We start with a 93-residue minibinder whose fourth strand pairs with a strand of its target, while its second helix lies across the neighbouring sheet surface. The target is a BFN domain-containing protein from Armatimonadota.

Here is the target sequence: MSSPFDETSEDENRKPRSLDEKEVTVLGLWETREAAQADGPIEEVALVLRDGRGRRLSVHIGPFESMAIHNALQKVAPERPLTHDLLRNLIEKLGGRLSRVVIDDLWQGTYYAKLHIEREKAPALEIDCRPSDAIALALRFRAPISVAEHVLVEAAESE

And here is the starting binder: EDFTIKLFVTKNGDDIKIKVVVRDGDDVTVFEADDDDADELLEEIREINPDLADLALEIIDVALEAFDDPDFRSDGDGDDDSVIRLVFYSAAQ

Backbone model:
């Protein structure tokens, strides 16, 4: 039994900022290391993105989260298969294609992302995920990466 | 066309050392400089690929800003003799 009166959202109540996406590129990953040695343990990782106007966004992620991005950026063949390679294969085998990713919210210091997956003969999907996973998949699919304008503004204000 | 770049920036007191490793397939080229010689290093990279040199300049700029960021502190606060090493991974076309 469904309610015929459930119209909870209207265009006038939604801010255009959720639709204003700025394409970014992955500038790279920072890793800080405790020792001066190149192979010291990783202490912190930040994913750095840049938009077409040169605005930068640094998203702090875990060392394990960063590995899939690192391997894609450096074209490193890992010792074992990565989960994100499996995810790409599953998406493709199910007839999907990652059309883009977007970092679309910043809330209490945490960034949120969405995958946009197009499917042949089925509606497109939007899937919530961590920015690290979204970027790792976008790099494997060579899919566009975007950041919502309000996220770029809010991140700059927190500087 | 498919270049990967790894940049190491090490700060030891006031001494900054920069190392850039460029990989083009199986070919690996290494550039090294201190901060006084960064312009010469960037010119060498530019002879390979101007877009790569612009990227390297931006990454070096990011690294220098990071050295002033208190969020990248080591275990002990406030030791100016600490060595801070940043490793930056990027790719260019």
């Amino acid at each position: 039994m469904s309610s015929p009166f459930d119209e909870t959202s209207e265009d006038e109540n939604r801010k255009p900022r959720s639709l204003d996406e700025k394409e970014v590129t992955v500038l790279g990953l920072w890793e800080t290391r405790e020792a001066a040695q190149a192979d010291g343990p990783i202490e912190e990782v930040a994913l750095v993105l840049r938009d077409g106007r040169g605005r930068r966004l640094s998203v702090h992620i875990g060392p394990f989260e960063s590995m899939a991005i690192h391997n894609a950026l450096q074209k490193v063949a890992p010792e074992r298969p990565l989960t994100h390679d499996l995810l790409r294969n599953l998406i493709e085998k199910l007839g999907g294609r990652l059309s883009r990713v977007v970092i679309d919210d910043l809330w209490q210091g945490t960034y949120y992302a969405k995958l946009h997956i197009e499917r042949e003969k089925a509606p497109a999907l939007e899937i919530d995920c961590r920015p690290s996973d979204a970027i790792a998949l976008a790099l494997r699919f060579r899919a566009p990466i975007s950041v919502a304008e309000h996220v770029l503004v809010e991140a700059a204000e927190s500087e | 066309e498919d270049f990967t770049i790894k940049l190491f920036v090490t700060k030891n007191g006031d001494d900054i050392k920069i190392k850039v490793v460029v990989r083009d397939g199986d070919d690996v080229t290494v550039f090294e400089a201190d901060d006084d010689d960064a312009d010469e290093l960037l010119e060498e990279i530019r002879e390979i690929n101007p877009d790569l040199a612009d990227l390297a300049l931006e990454i070096i700029d990011v690294a220098l800003e990071a050295f002033d960021d208190p969020d990248f502190r080591s275990d002990g606060d406030g030791d100016d003799d600490s060595v801070i090493r940043l490793v930056f991974y990027s790719a260019a076309q």

Every structure and binding change I describe is a computational prediction, not an experimental observation.

On the binder's fourth strand, Arg85, Val87 and Tyr89 form backbone hydrogen bonds with target Arg33, Glu31 and Leu29. On its helix, Glu58, Asp61 and Glu65 face target Arg50 and Arg56, and its first strand rests against target Gln74 and Lys75. I compare each design with the best so far, which I call the parent sequence.

If I had to sum up the prediction for D61Y with V62T in a word, it'd be worse. In the parent, binder Asp61 forms a salt bridge with target Arg56, and Val62 lies against that same arginine. The variant has no reliable placement on the target. Losing the charge or making the valine site more polar could each be responsible.

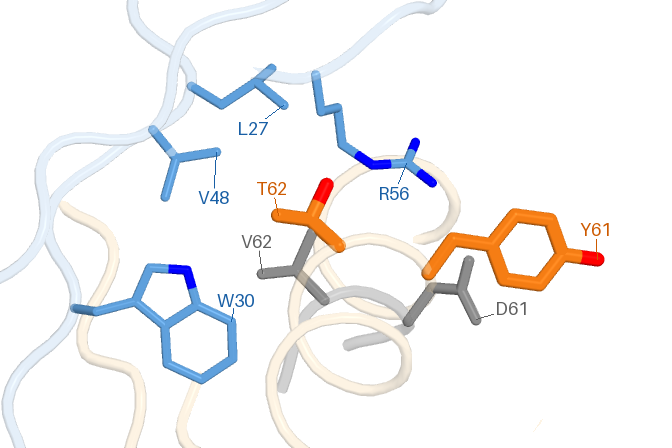
Binder substitutions D61Y and V62T near target Leu27, Trp30, Val48 and Arg56, with old side chains gray, new ones orange and target residues blue. The close-ups each come from a single predicted structure, whose polar contacts are dashed; the description keeps to bonds found in a majority of the models.

With F72M and F88Q, the binder's predicted affinity for the target falls sharply. Both binder phenylalanines touch target Trp30, with Phe72 also reaching Thr32 and Phe88 covering Leu27 through Leu29. The new contacts are uncertain, but I suspect that this largely nonpolar patch misses one or both rings.

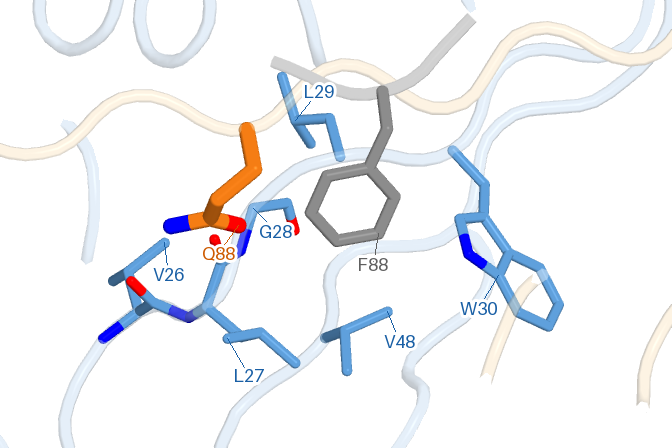
F88Q laid onto the parent's pose, with target Val26 through Trp30 and Val48.

Now V87T on the binder: modelled affinity increases relative to the parent sequence. Threonine keeps valine's backbone hydrogen bond to target Glu31, so the contacts don't explain the gain. It has the same branched, strand-friendly shape, and its hydroxyl may suit the charged surroundings better. We carry V87T forward.

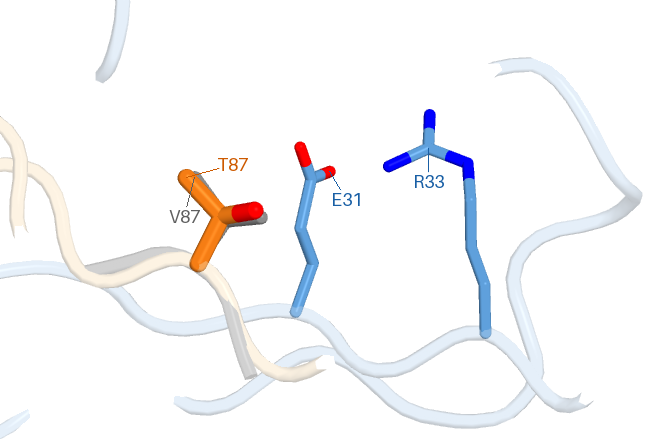
V87T beside target Glu31 and Arg33.

Relative to this new parent, F72W with F88Y is predicted to make a much poorer binder. Binder Phe72 sits against target Trp30 and Thr32, and Phe88 against Leu27, Gly28, Trp30 and Val48. Both replacements are aromatic, yet no dependable binding arrangement emerges. Perhaps the added bulk or polarity is hard to accommodate at one site or both.

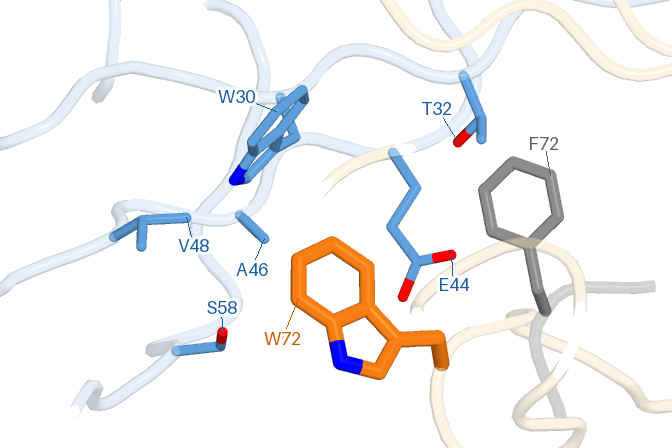
F72W with target Trp30, Thr32, Glu44, Ala46, Val48 and Ser58.

The pair I5S and L86Y appears to impair computed binding severely. In the parent, the backbone of binder Ile5 hydrogen-bonds to target Gln74, while Leu86 nestles against target Trp30 and Thr32. I can't place the variant with confidence. Serine might weaken the support for the first strand, or tyrosine might crowd the leucine's site.

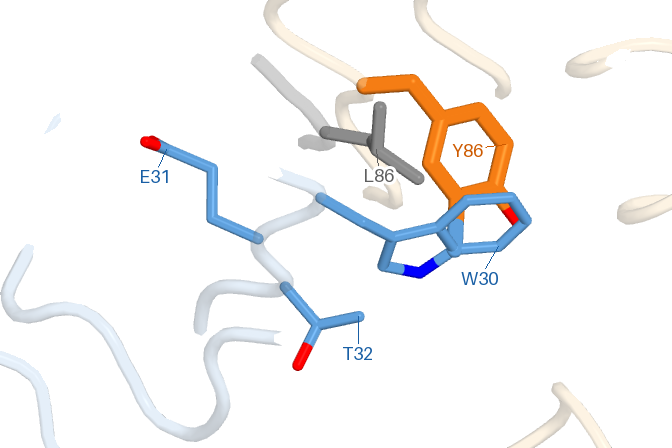
L86Y next to target Trp30, Glu31 and Thr32.

If I had to sum up E58D, I'd say its predicted binding is far worse. Binder Glu58 lies against target Leu27 and Arg50 and forms salt bridges with Arg50 and Arg56. Aspartate retains only the bridge to Arg50. The charge is the same but the side chain is a carbon shorter, so reach seems to matter here.

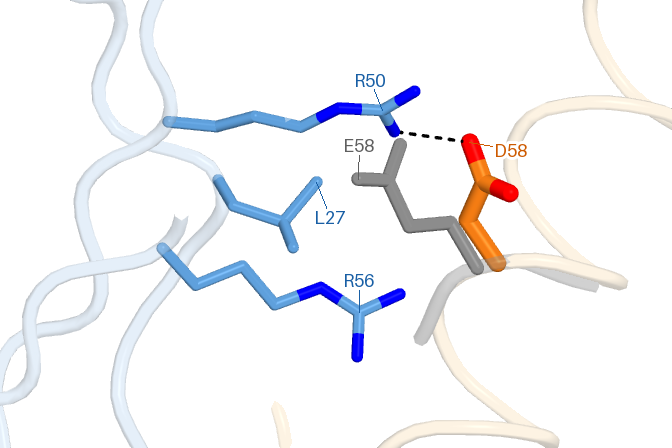
E58D among target Leu27, Arg50 and Arg56.

With P70V and V83N, the expected affinity rises. Binder Pro70 has no lasting contact with the target, whereas valine meets target Trp30 and Thr32. Binder Asn83 preserves the backbone hydrogen bond to target Ala35. Elsewhere, binder Val62 and Ile84 pick up target Leu27 and Thr32 respectively, and binder Arg73 gains a salt bridge to target Glu44, although binder Asp2 leaves target Lys75. The added nonpolar packing is a plausible explanation, but I can't divide the credit. Both substitutions join the parent sequence.

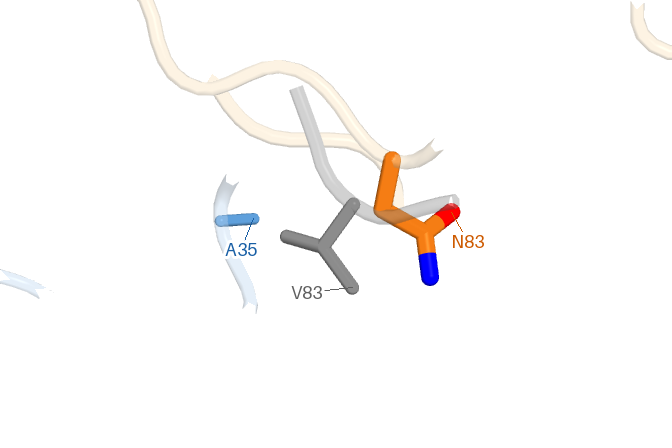
V83N beside target Ala35.

Next, P50D, R85L and A91L on the binder: predicted affinity increases over the parent. Position 50 makes no persistent target contact before or after. Binder Leu85 gives up arginine's hydrogen bond to the backbone of target Ala38, but keeps the backbone pairing with Arg33 and the packing against Ala35 and Ala38. It also removes a positive charge close to target Arg33. Binder Leu91 touches target Leu73, as alanine does, and extends to Lys75, which binder Asp2 also regains. Less repulsion and more buried surface may both help, and we keep all three substitutions.

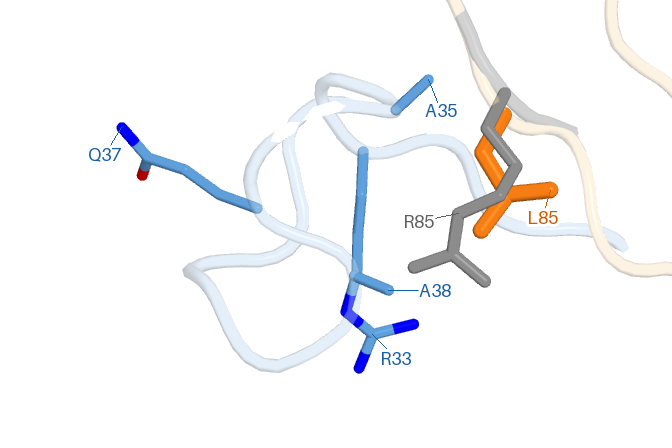
R85L with target Arg33, Ala35, Gln37 and Ala38.

Compared with that parent, E58P with D69Y gives a much poorer predicted binder. Binder Asp69 has no stable partner on the target, while Glu58 bridges target Arg50 and Arg56. Proline removes that charge and can distort a helix, though without a trustworthy model of this complex I can't rule out harm from the tyrosine.

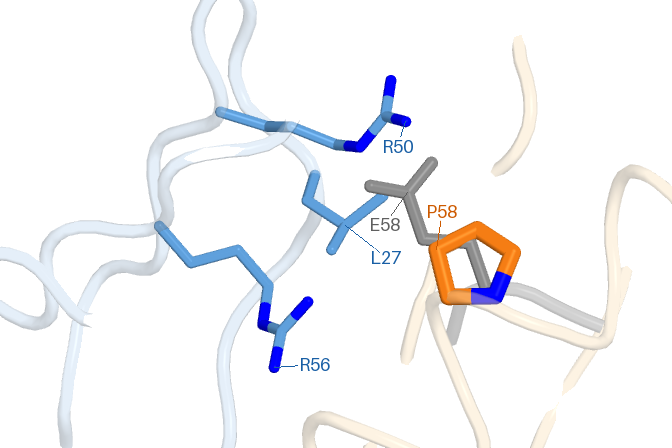
E58P, from the design with D69Y, near target Leu27, Arg50 and Arg56.

L85V appears to weaken modelled binding greatly. Valine keeps the backbone bond to target Arg33 and still touches Ala35, but no longer reaches Ala38. Farther away, binder Asp2, Lys6 and Ile59 lose their respective contacts with target Lys75, Gln74 and Leu27, while binder Glu65 gains a salt bridge to target Arg56. Leucine's extra length may help seat the whole binder, and it stays.

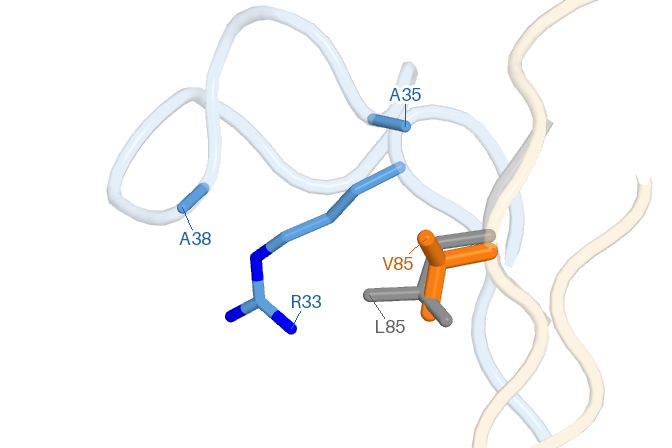
L85V alongside target Arg33, Ala35 and Ala38.

My summary of the prediction for E58P alone would be far worse. Glutamate's salt bridges to target Arg50 and Arg56 are impossible for proline, and the variant finds no convincing position. So proline is enough to do the damage without D69Y, plausibly through both lost charge and a strained helix.

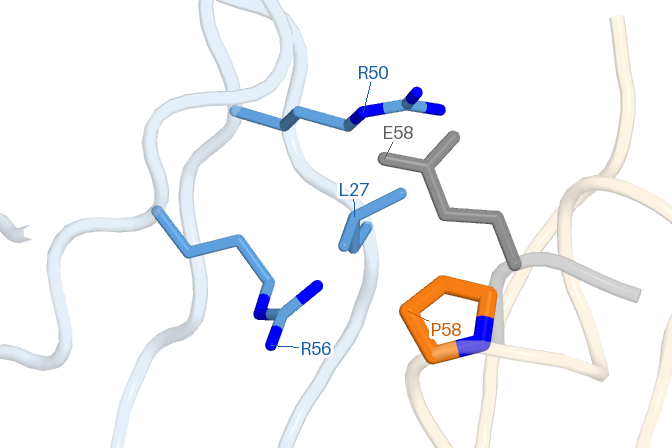
E58P alone, with target Leu27, Arg50 and Arg56.

With S90A, computed affinity stays about where it was. Binder Ser90 hydrogen-bonds to the backbone of target Leu27, and its own backbone bonds to target Gln74. Alanine keeps only the latter, suggesting that the hydroxyl adds little, perhaps because water is an equally good partner. The parent retains serine.

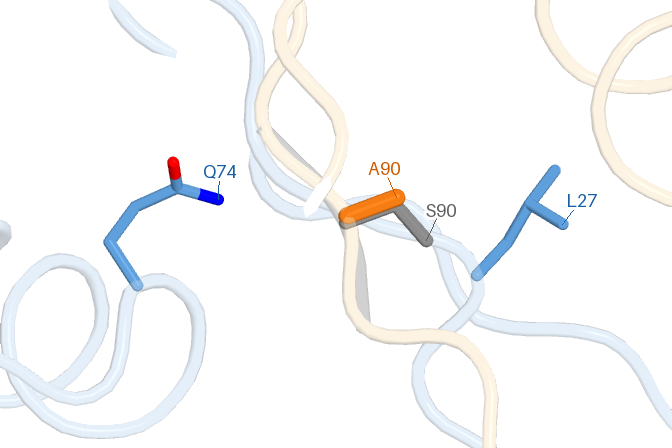
S90A with target Leu27 and Gln74.

Take F88M on the binder: predicted affinity decreases steeply from the parent. Methionine touches the same target residues, Leu27, Gly28, Trp30 and Val48. However, binder Ile5 and Lys6 lose target Gln74, and binder Val62 loses target Leu27, even as Glu65 gains its bridge to target Arg56. I infer that a flexible chain fills this site less well than a rigid, flat ring.

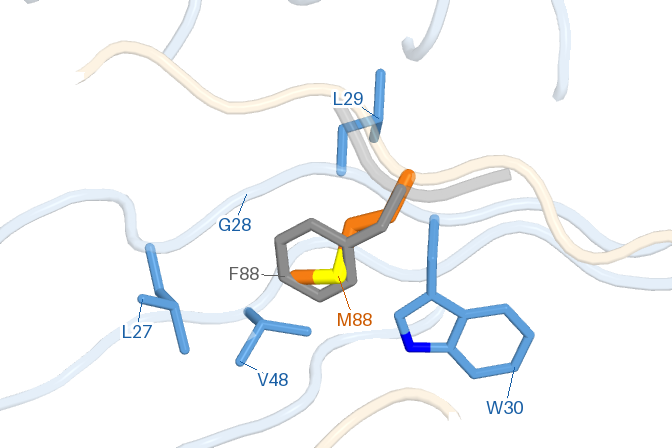
F88M against target Leu27 through Trp30 and Val48.

Relative to the parent sequence, I5M is expected to make a far poorer binder. The backbone hydrogen bond to target Gln74 survives, so the local contact offers no explanation. Binder Val62, Val70 and Ile84 lose target Leu27, Trp30 and Thr32 respectively, while the Glu65 bridge appears again. Isoleucine may act indirectly, by supporting the binder's own fold.

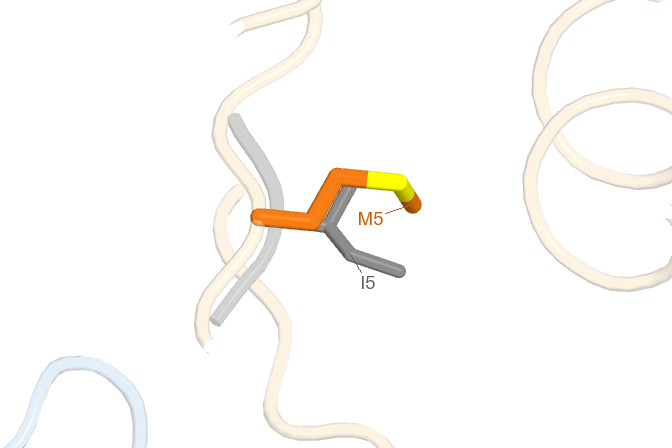
I5M, with no target residue near enough to draw.

L85H with F88Y appears to impair predicted binding badly. The parent's Leu85 covers target Ala35 and Ala38, and its Phe88 occupies the patch around target Leu27 and Trp30. Both substitutions bring polar groups to nonpolar contacts, which may be the trouble, but the variant's placement is too uncertain to tell.

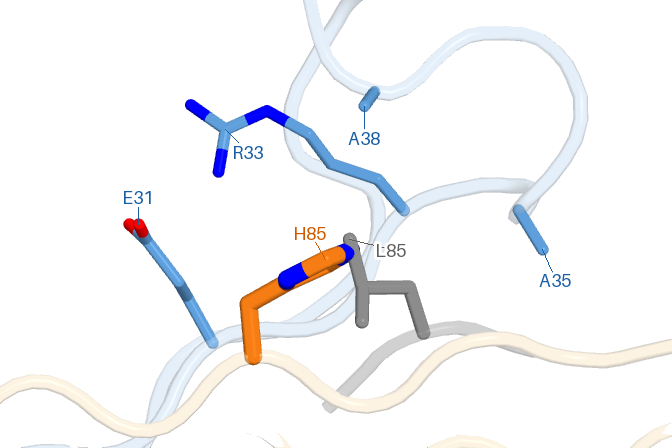
L85H laid onto the parent's pose, with target Glu31, Arg33, Ala35 and Ala38.

If I had to sum up V70G, I'd call the computed result much worse. Binder Val70 rests on target Trp30 and Thr32, whereas glycine makes no sustained contact. Binder Phe72 takes up those partners and the Glu65 bridge forms, but binder Val62, Ala66 and Arg73 lose target Leu27, Trp30 and Glu44 respectively. Glycine probably loosens the helix as well as removing a side chain.

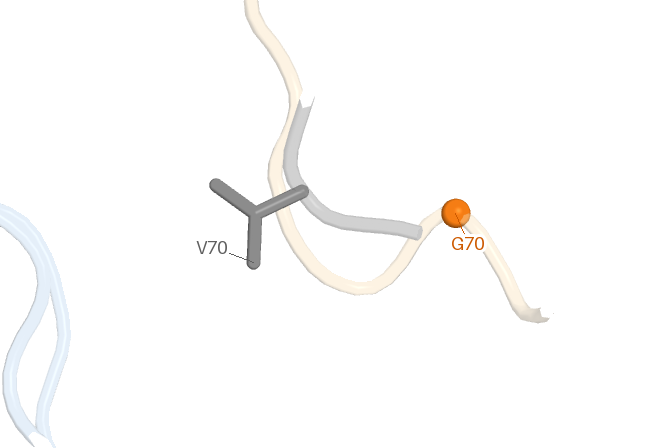
V70G, with the parent binder laid onto the new pose and no target residue near enough to draw.

The best design therefore carries P50D, P70V, V83N, R85L, V87T and A91L, and is predicted to bind far better than the start, with a confidently modelled interface.

Here is its sequence: EDFTIKLFVTKNGDDIKIKVVVRDGDDVTVFEADDDDADELLEEIREINDDLADLALEIIDVALEAFDDVDFRSDGDGDDDSNILLTFYSLAQ

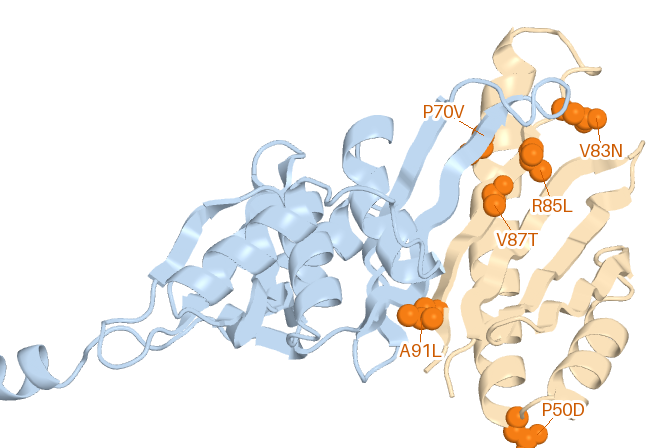
The final complex, with the target pale blue, the binder pale orange and side chains that differ from the start as orange spheres.

So what does this target want? The predictions favor a binder whose backbone at positions 83, 85, 87 and 89 pairs with target Ala35, Arg33, Glu31 and Leu29. Along that strand, they prefer leucine's reach at 85, threonine over valine at 87, and phenylalanine at 88 on the patch formed by target Leu27, Gly28, Trp30 and Val48. Binder Leu86, Tyr89 and Leu91 add packing, though their individual contributions aren't isolated, and position 90 accepts serine or alanine.

On the helix, the predictions favor glutamate at 58, long enough to reach both target Arg50 and Arg56, with Asp61 and Val62 alongside, and a nonpolar valine at 70 against target Trp30 and Thr32. In the first strand, they favor keeping Ile5. They argue against shortening residues 58 or 85, putting proline at 58 or glycine at 70, and trading Phe88 for something flexible or more polar.